Biochemist: The target is an MmcQ/YjbR family DNA-binding protein from Nakamurella: MSRAPAVVMDRVARMCLALPDTTVRPAHGAPAYQIRAKTFATVMDDHHGSGRTELWIKGAPGAQREWVDSGGGKYYVPSYVGPTGWIGAWLDIDVDWPAIGELLVEGYLIQSGRRATERQDPVALLSGILELR

The starting minibinder is: DAEERARRRLEAFLASGEDDEEAAEREVEELSRLLSGSPIGRFFRFARARLGPRELLRSFAELQKARRRAR

Structure prediction before any mutation:
């Protein structure tokens, strides 16, 4: 039996909101985590009647294929946003939280804009969000 | 496994006191090779594009500690 959706969605929220200057607002009935008004992650429960809990994250160039091909079914190409390189991750399974942290930091930095990524240490950001409890 | 071998190698490198940038760059190359084909290896390459080699190695050592605790 999968974890309750609220528990995994709360953990994703805490990880996202720990990234500097991240905000959340609803988009199409689901929380969208944004940096400088650009969404880097959204979390969905029971999207289109699926019964699934999902995380969609903005991927770096080439990342979608790598994650999907190596992920053993944990990652997928989401509908609608998949053609633009977004990566889907199932949250209603035994979640690989270190890997989710990697995805979130990358998506955050991709969407943070032209110069913000040059001021952030990706490795330190990931260390920080993995230490949350 | 490859991640643990990478961890041990990096600990030894940092303990050696080596501060030469060429040596650090070679260590980055070796870690990238050891970690290839994994999500953490992909993240290492992502971070490599944004950090100098010495900063990357020091931050990555701290990350590996955090990753072990989070598993």

Structural biologist: Every structure, and every call on how a mutation affects binding, is computed rather than measured.

Biochemist: Is binding to the target predicted to be worse or better with p.Leu51Phe in the binder?

Structural biologist: Far worse. Leu51 sits in a binder loop and rests against the target's Asp121 and Pro122. With phenylalanine, the complex cannot be placed reliably, so I can only infer that the ring fits this spot poorly.

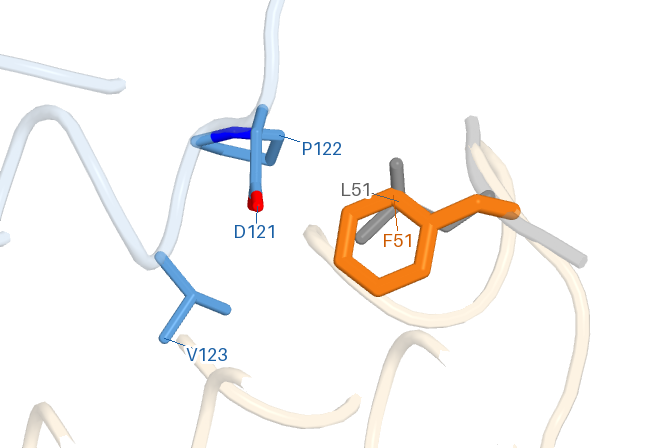
The p.Leu51Phe site, with the old side chain gray, the new one orange, and target Asp121, Pro122 and Val123 blue. In every panel, a dashed line is a polar contact in that particular model; a bond that most other predictions lack is treated as absent in the text.

Biochemist: Is the p.Leu51Ala variant likely to gain or lose affinity?

Structural biologist: Likely to lose it. Alanine gives up target Pro122 and only grazes Asp121, while binder Arg45 loses its salt bridge to target Glu66. Taken with phenylalanine, this suggests that leucine's intermediate size suits the position.

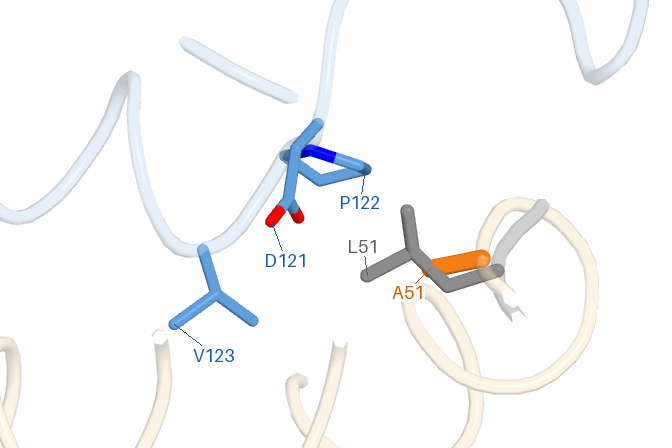
Binder p.Leu51Ala beside target Asp121, Pro122 and Val123.

Biochemist: Will p.Phe46Leu let the binder engage the target more strongly?

Structural biologist: No, less strongly, by prediction. Phe46, on binder helix 3, lies against target Glu106, Leu109 and Pro122; leucine keeps only Pro122. Binder Arg50 and Arg67 pick up contacts while Arg42, Arg45 and Ala47 shed some. The broad ring probably covers surface that leucine cannot.

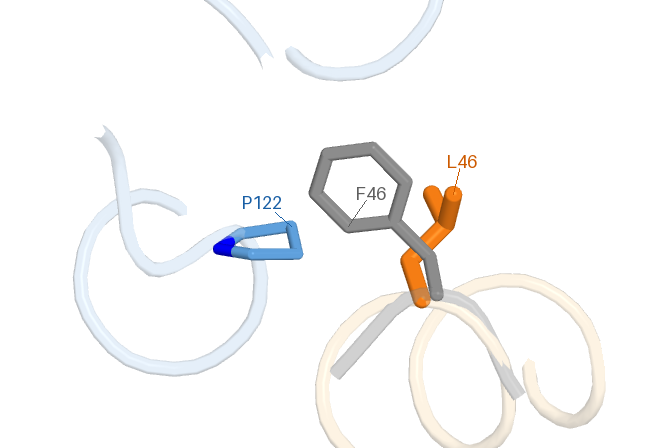
Binder p.Phe46Leu near target Pro122, with the old binder laid onto the new pose.

Biochemist: Verdict on p.Phe43Tyr?

Structural biologist: Predicted to be highly detrimental. Phe43, also on binder helix 3, nestles among target Glu102, Val105, Glu106, Pro122, Val123 and Leu126. Tyrosine yields no dependable bound arrangement. Its added hydroxyl may lack room or a hydrogen-bond partner in this pocket.

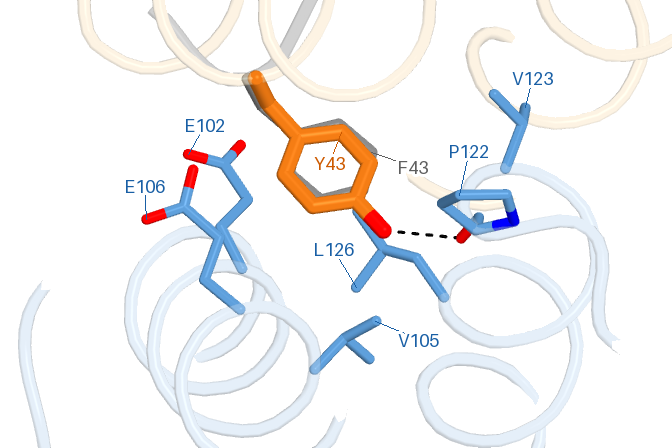
Binder p.Phe43Tyr among target Glu102, Val105, Glu106, Pro122, Val123 and Leu126.

Biochemist: Does the p.Leu63Thr variant bind more tightly than the incumbent, which is still the starting design?

Structural biologist: No, predicted binding is much weaker. Leu63, on binder helix 4, meets target Val123 and Leu126, and with threonine the binder's placement becomes uncertain. A shorter, more polar side chain presumably covers that hydrophobic patch poorly.

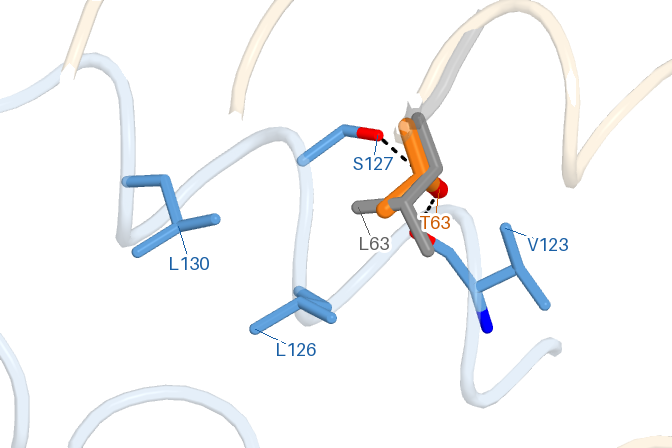
Binder p.Leu63Thr facing target Val123, Leu126, Ser127 and Leu130.

Biochemist: Is the p.Ala66Val variant a poorer binder than the incumbent?

Structural biologist: No, it is predicted to be a better one, and it becomes the incumbent. Ala66, on binder helix 4, touches target Ser127 and Glu131. Valine keeps both and reaches Leu130 too. That added hydrophobic contact plausibly outweighs binder Phe60 parting from target Val123.

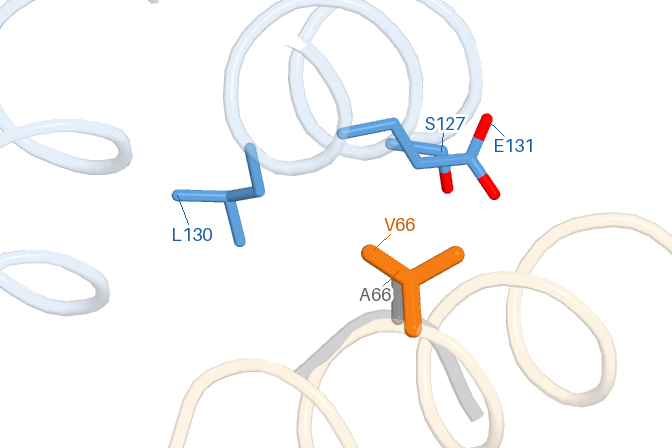
Binder p.Ala66Val beside target Ser127, Leu130 and Glu131.

Biochemist: With Val66 carried forward, is binding worse or better with p.Arg67Tyr?

Structural biologist: Neither; the prediction is about unchanged, so arginine stays. From binder helix 4, Arg67 forms a salt bridge with target Glu102. Tyrosine hydrogen-bonds to that glutamate instead and leans on target Pro98 and Leu130, apparently an even trade.

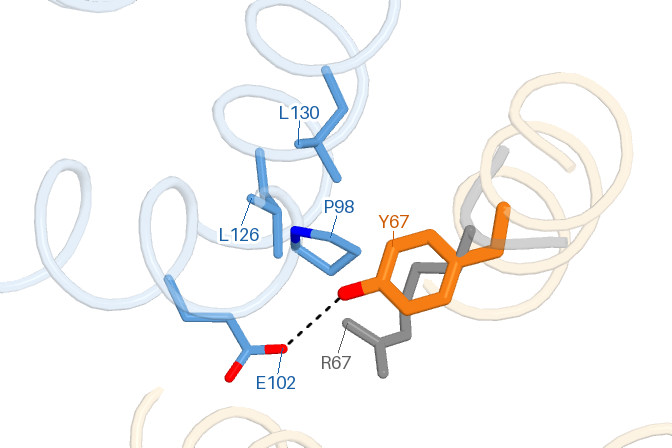
Binder p.Arg67Tyr with target Pro98, Glu102, Leu126 and Leu130.

Biochemist: Would you expect p.Phe46Tyr to gain or lose affinity?

Structural biologist: I would expect a large loss. The ring keeps target Leu109 and Pro122 but leaves Glu106. Despite new contacts elsewhere, binder Arg45, Leu51 and Ser59 lose their links to target Glu66, Pro122 and Asp121, respectively. The hydroxyl may shift the binder's seating; given the leucine result, a plain aromatic ring seems preferred.

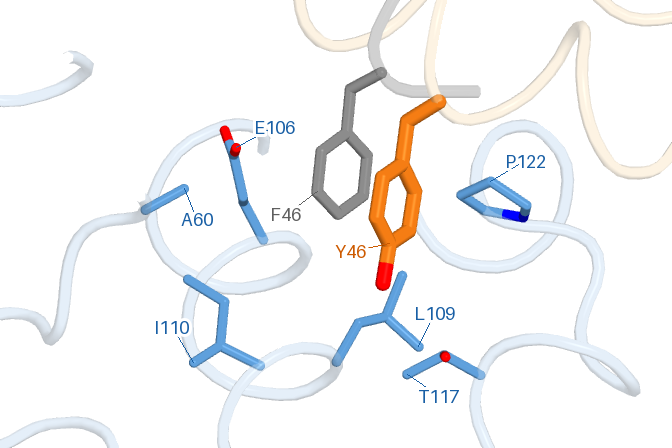
Binder p.Phe46Tyr amid target Ala60, Glu106, Leu109, Ile110, Thr117 and Pro122.

Biochemist: Will p.Glu62Ser make the binder hold on more strongly?

Structural biologist: No, far less strongly in the prediction. Glutamate and serine alike merely brush target Ser127 from binder helix 4, so the contacts don't explain it. Serine's lower tendency to form helices might contribute.

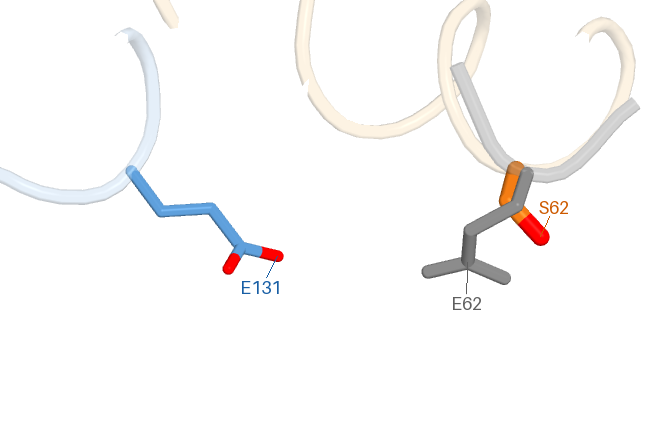
Binder p.Glu62Ser near target Glu131.

Biochemist: What is the verdict on p.Leu56Ile?

Structural biologist: Detrimental, as computed. Either residue on binder helix 4 only skims target Val123, which leaves the drop unexplained. Leucine's shape may matter to the binder's own fold.

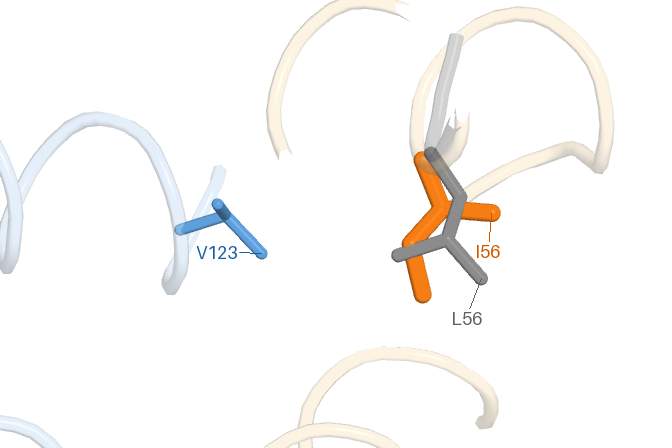
Binder p.Leu56Ile near target Val123.

Biochemist: Does p.Gln64Tyr give tighter binding than the incumbent?

Structural biologist: No, modelled binding is weaker. Neither residue at this position on binder helix 4 keeps a consistent hold on the target, and binder Phe60 even regains target Val123. The contacts offer no clear cause.

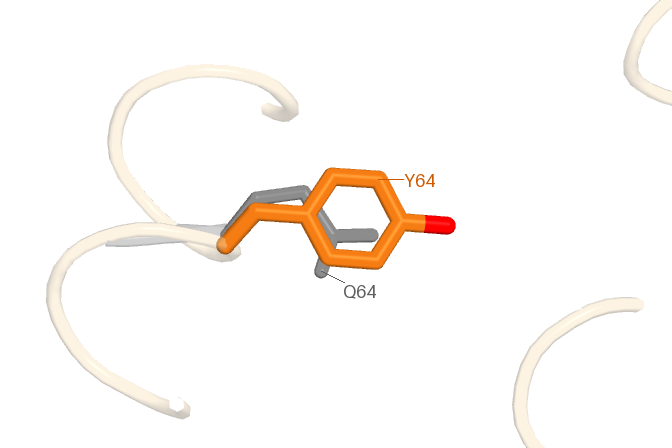
Binder p.Gln64Tyr, with no target residue close enough to be drawn.

Biochemist: Is p.Leu63Phe a poorer binder than the incumbent?

Structural biologist: Yes, it is predicted to be far poorer. In the incumbent, Leu63 contacts target Val123, Leu126 and Ser127. Phenylalanine exchanges Ser127 for Leu130, while binder Val66 loses its own contact with that leucine. The ring may crowd its neighbour, and since threonine also fares badly, both size and hydrophobicity seem to count.

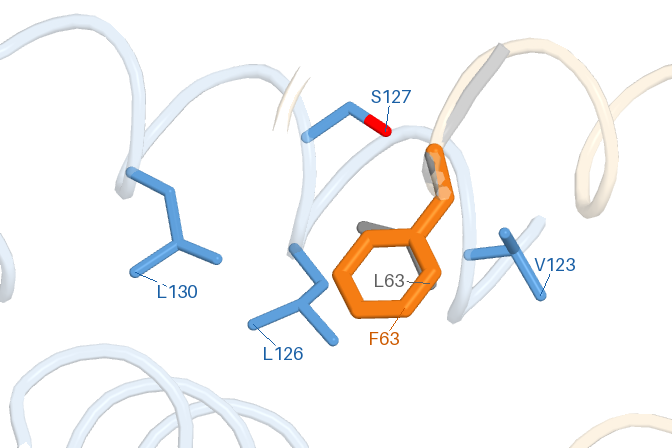
Binder p.Leu63Phe facing target Val123, Leu126, Ser127 and Leu130.

Biochemist: Is binding worse or better with p.Arg50Val?

Structural biologist: Predicted to be worse. Arg50, on binder helix 3, rests on target Pro122, but so does valine, so no lost contact accounts for it. Perhaps a long, helix-friendly side chain serves better than a short, beta-branched one.

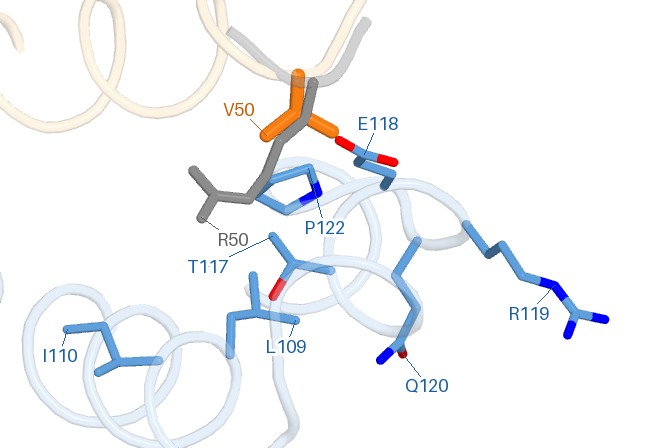
Binder p.Arg50Val with target Leu109, Ile110, Thr117 through Gln120, and Pro122.

Biochemist: Is the p.Pro39Thr variant likely to gain or lose affinity?

Structural biologist: Likely to gain, and it takes over as the incumbent. Pro39, on binder helix 3, sits against target Trp67. Threonine preserves that and adds a hydrogen bond to target Glu102, which proline cannot donate. Binder Arg42 also reaches target Trp67 and binder Phe46 reaches target Ala60, although binder Arg45 loses its bridge to target Glu66. The new bond and extra packing may together explain the gain.

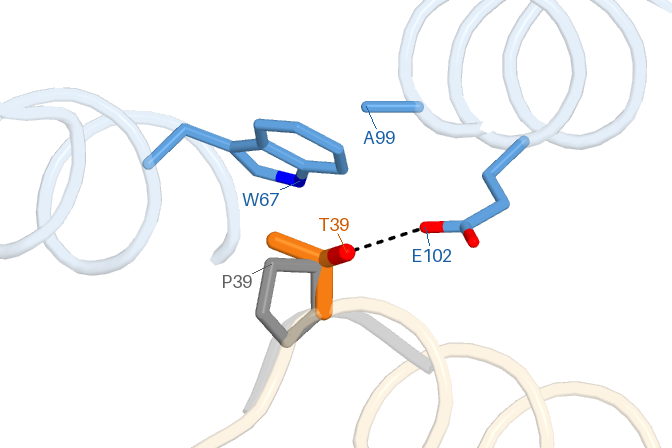
Binder p.Pro39Thr beside target Trp67, Ala99 and Glu102.

Biochemist: On top of Thr39 and Val66, will p.Ile40His let the binder engage more strongly?

Structural biologist: No, it is expected to engage less strongly. Ile40, on binder helix 3, scarcely reaches target Glu102. Histidine presses against that glutamate and hydrogen-bonds to it, but binder Thr39 loses its bond, suggesting competition for the same partner. Binder Glu62 also ends up near target Glu131, where like charges may repel.

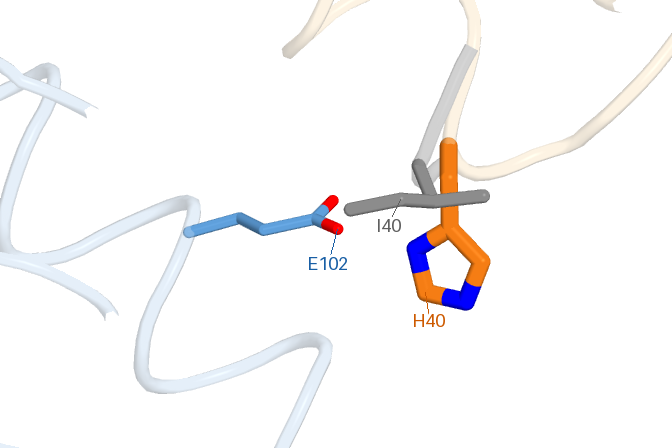
Binder p.Ile40His next to target Glu102.

Biochemist: Your verdict on p.Glu55Asp?

Structural biologist: Neutral in the prediction, so the incumbent stands. Glu55, on binder helix 4, makes a salt bridge with target Arg119, whereas the shorter aspartate has no lasting target contact. That bridge seems to contribute little.

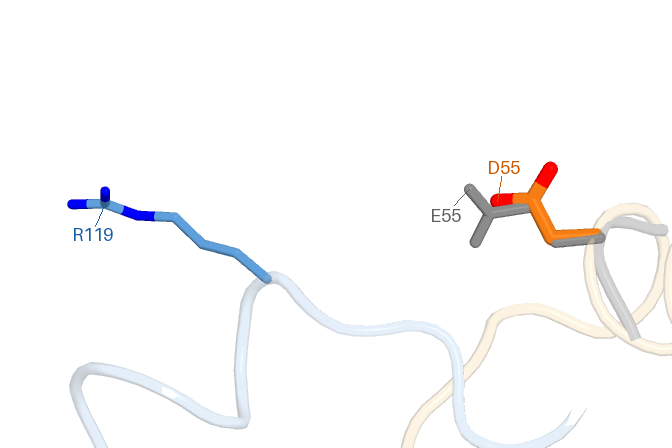
Binder p.Glu55Asp near target Arg119.

Biochemist: Does the p.Leu56Lys variant bind more tightly than the incumbent?

Structural biologist: No, computed binding is far weaker. Binder Leu56 makes only glancing contact with target Val123, yet lysine leaves no trustworthy model of the complex. As with isoleucine, the contacts don't explain it, and I suspect the binder's internal packing.

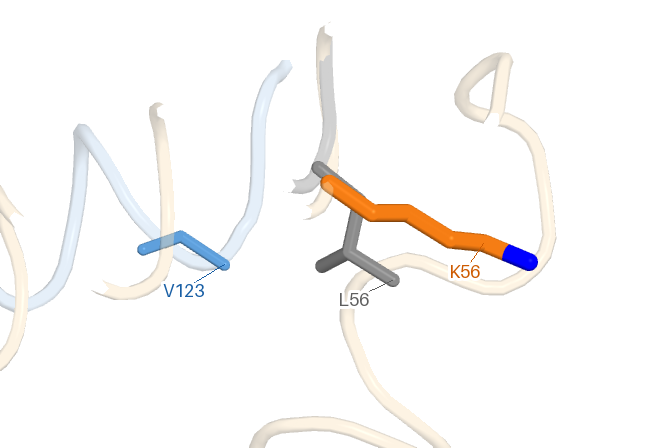
Binder p.Leu56Lys near target Val123, with the variant laid onto the earlier design's pose.

Biochemist: Is p.Ser59Asp a poorer binder than the incumbent?

Structural biologist: No, it is predicted to be roughly equivalent, and serine stays. Ser59, on binder helix 4, hydrogen-bonds to target Asp121 and touches Val123. Aspartate keeps the Val123 contact but loses the bond and puts a negative charge near Asp121. Why that is tolerated isn't evident from the contacts.

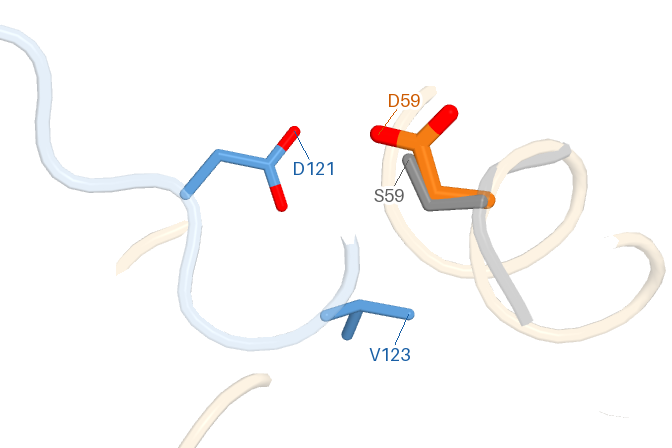
Binder p.Ser59Asp beside target Asp121 and Val123.

Biochemist: Which design comes out best overall?

Structural biologist: The one carrying p.Pro39Thr and p.Ala66Val. It is predicted to bind far better than the start, with a confidently modelled interface: DAEERARRRLEAFLASGEDDEEAAEREVEELSRLLSGSTIGRFFRFARARLGPRELLRSFAELQKVRRRAR

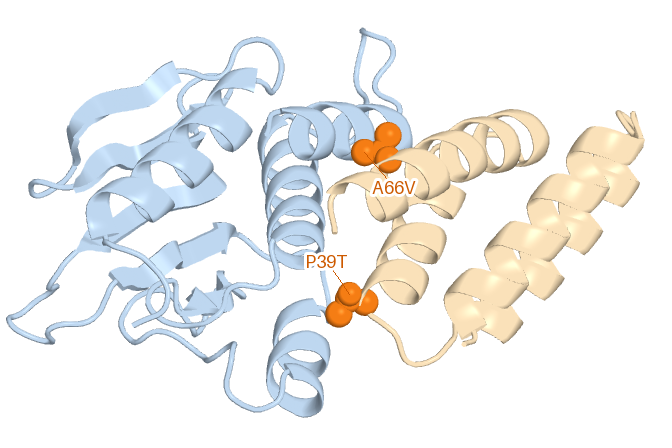
The whole final complex, with the target pale blue, the binder pale orange, and the side chains from p.Pro39Thr and p.Ala66Val as orange spheres.

Biochemist: So what does this target want from a binder?

Structural biologist: The predictions favor closely fitted nonpolar side chains over the target's Val105, Leu109, Pro122, Val123, Leu126 and Leu130. On the binder, that means plain aromatic rings at Phe43 and Phe46, medium aliphatic chains at Leu51 and Leu63, and valine over alanine at position 66.

Around that core, they favor partners for the target's glutamates. Binder Thr39 hydrogen-bonds to target Glu102, and binder Arg42 pairs with target Glu66 and Glu106, while binder Arg67 and Arg69 pair with target Glu102 and Glu131, respectively. No variant probes Arg42 or Arg69, and the polar contacts at binder positions 55, 59 and 67 look negotiable.

They argue against hydroxyls on the core rings, shrinking Phe46, resizing the core leucines, or competing with Thr39 for its partner. They also favor keeping binder Arg50, Leu56, Glu62 and Gln64: a residue that makes little or no contact with the target is not necessarily free to change.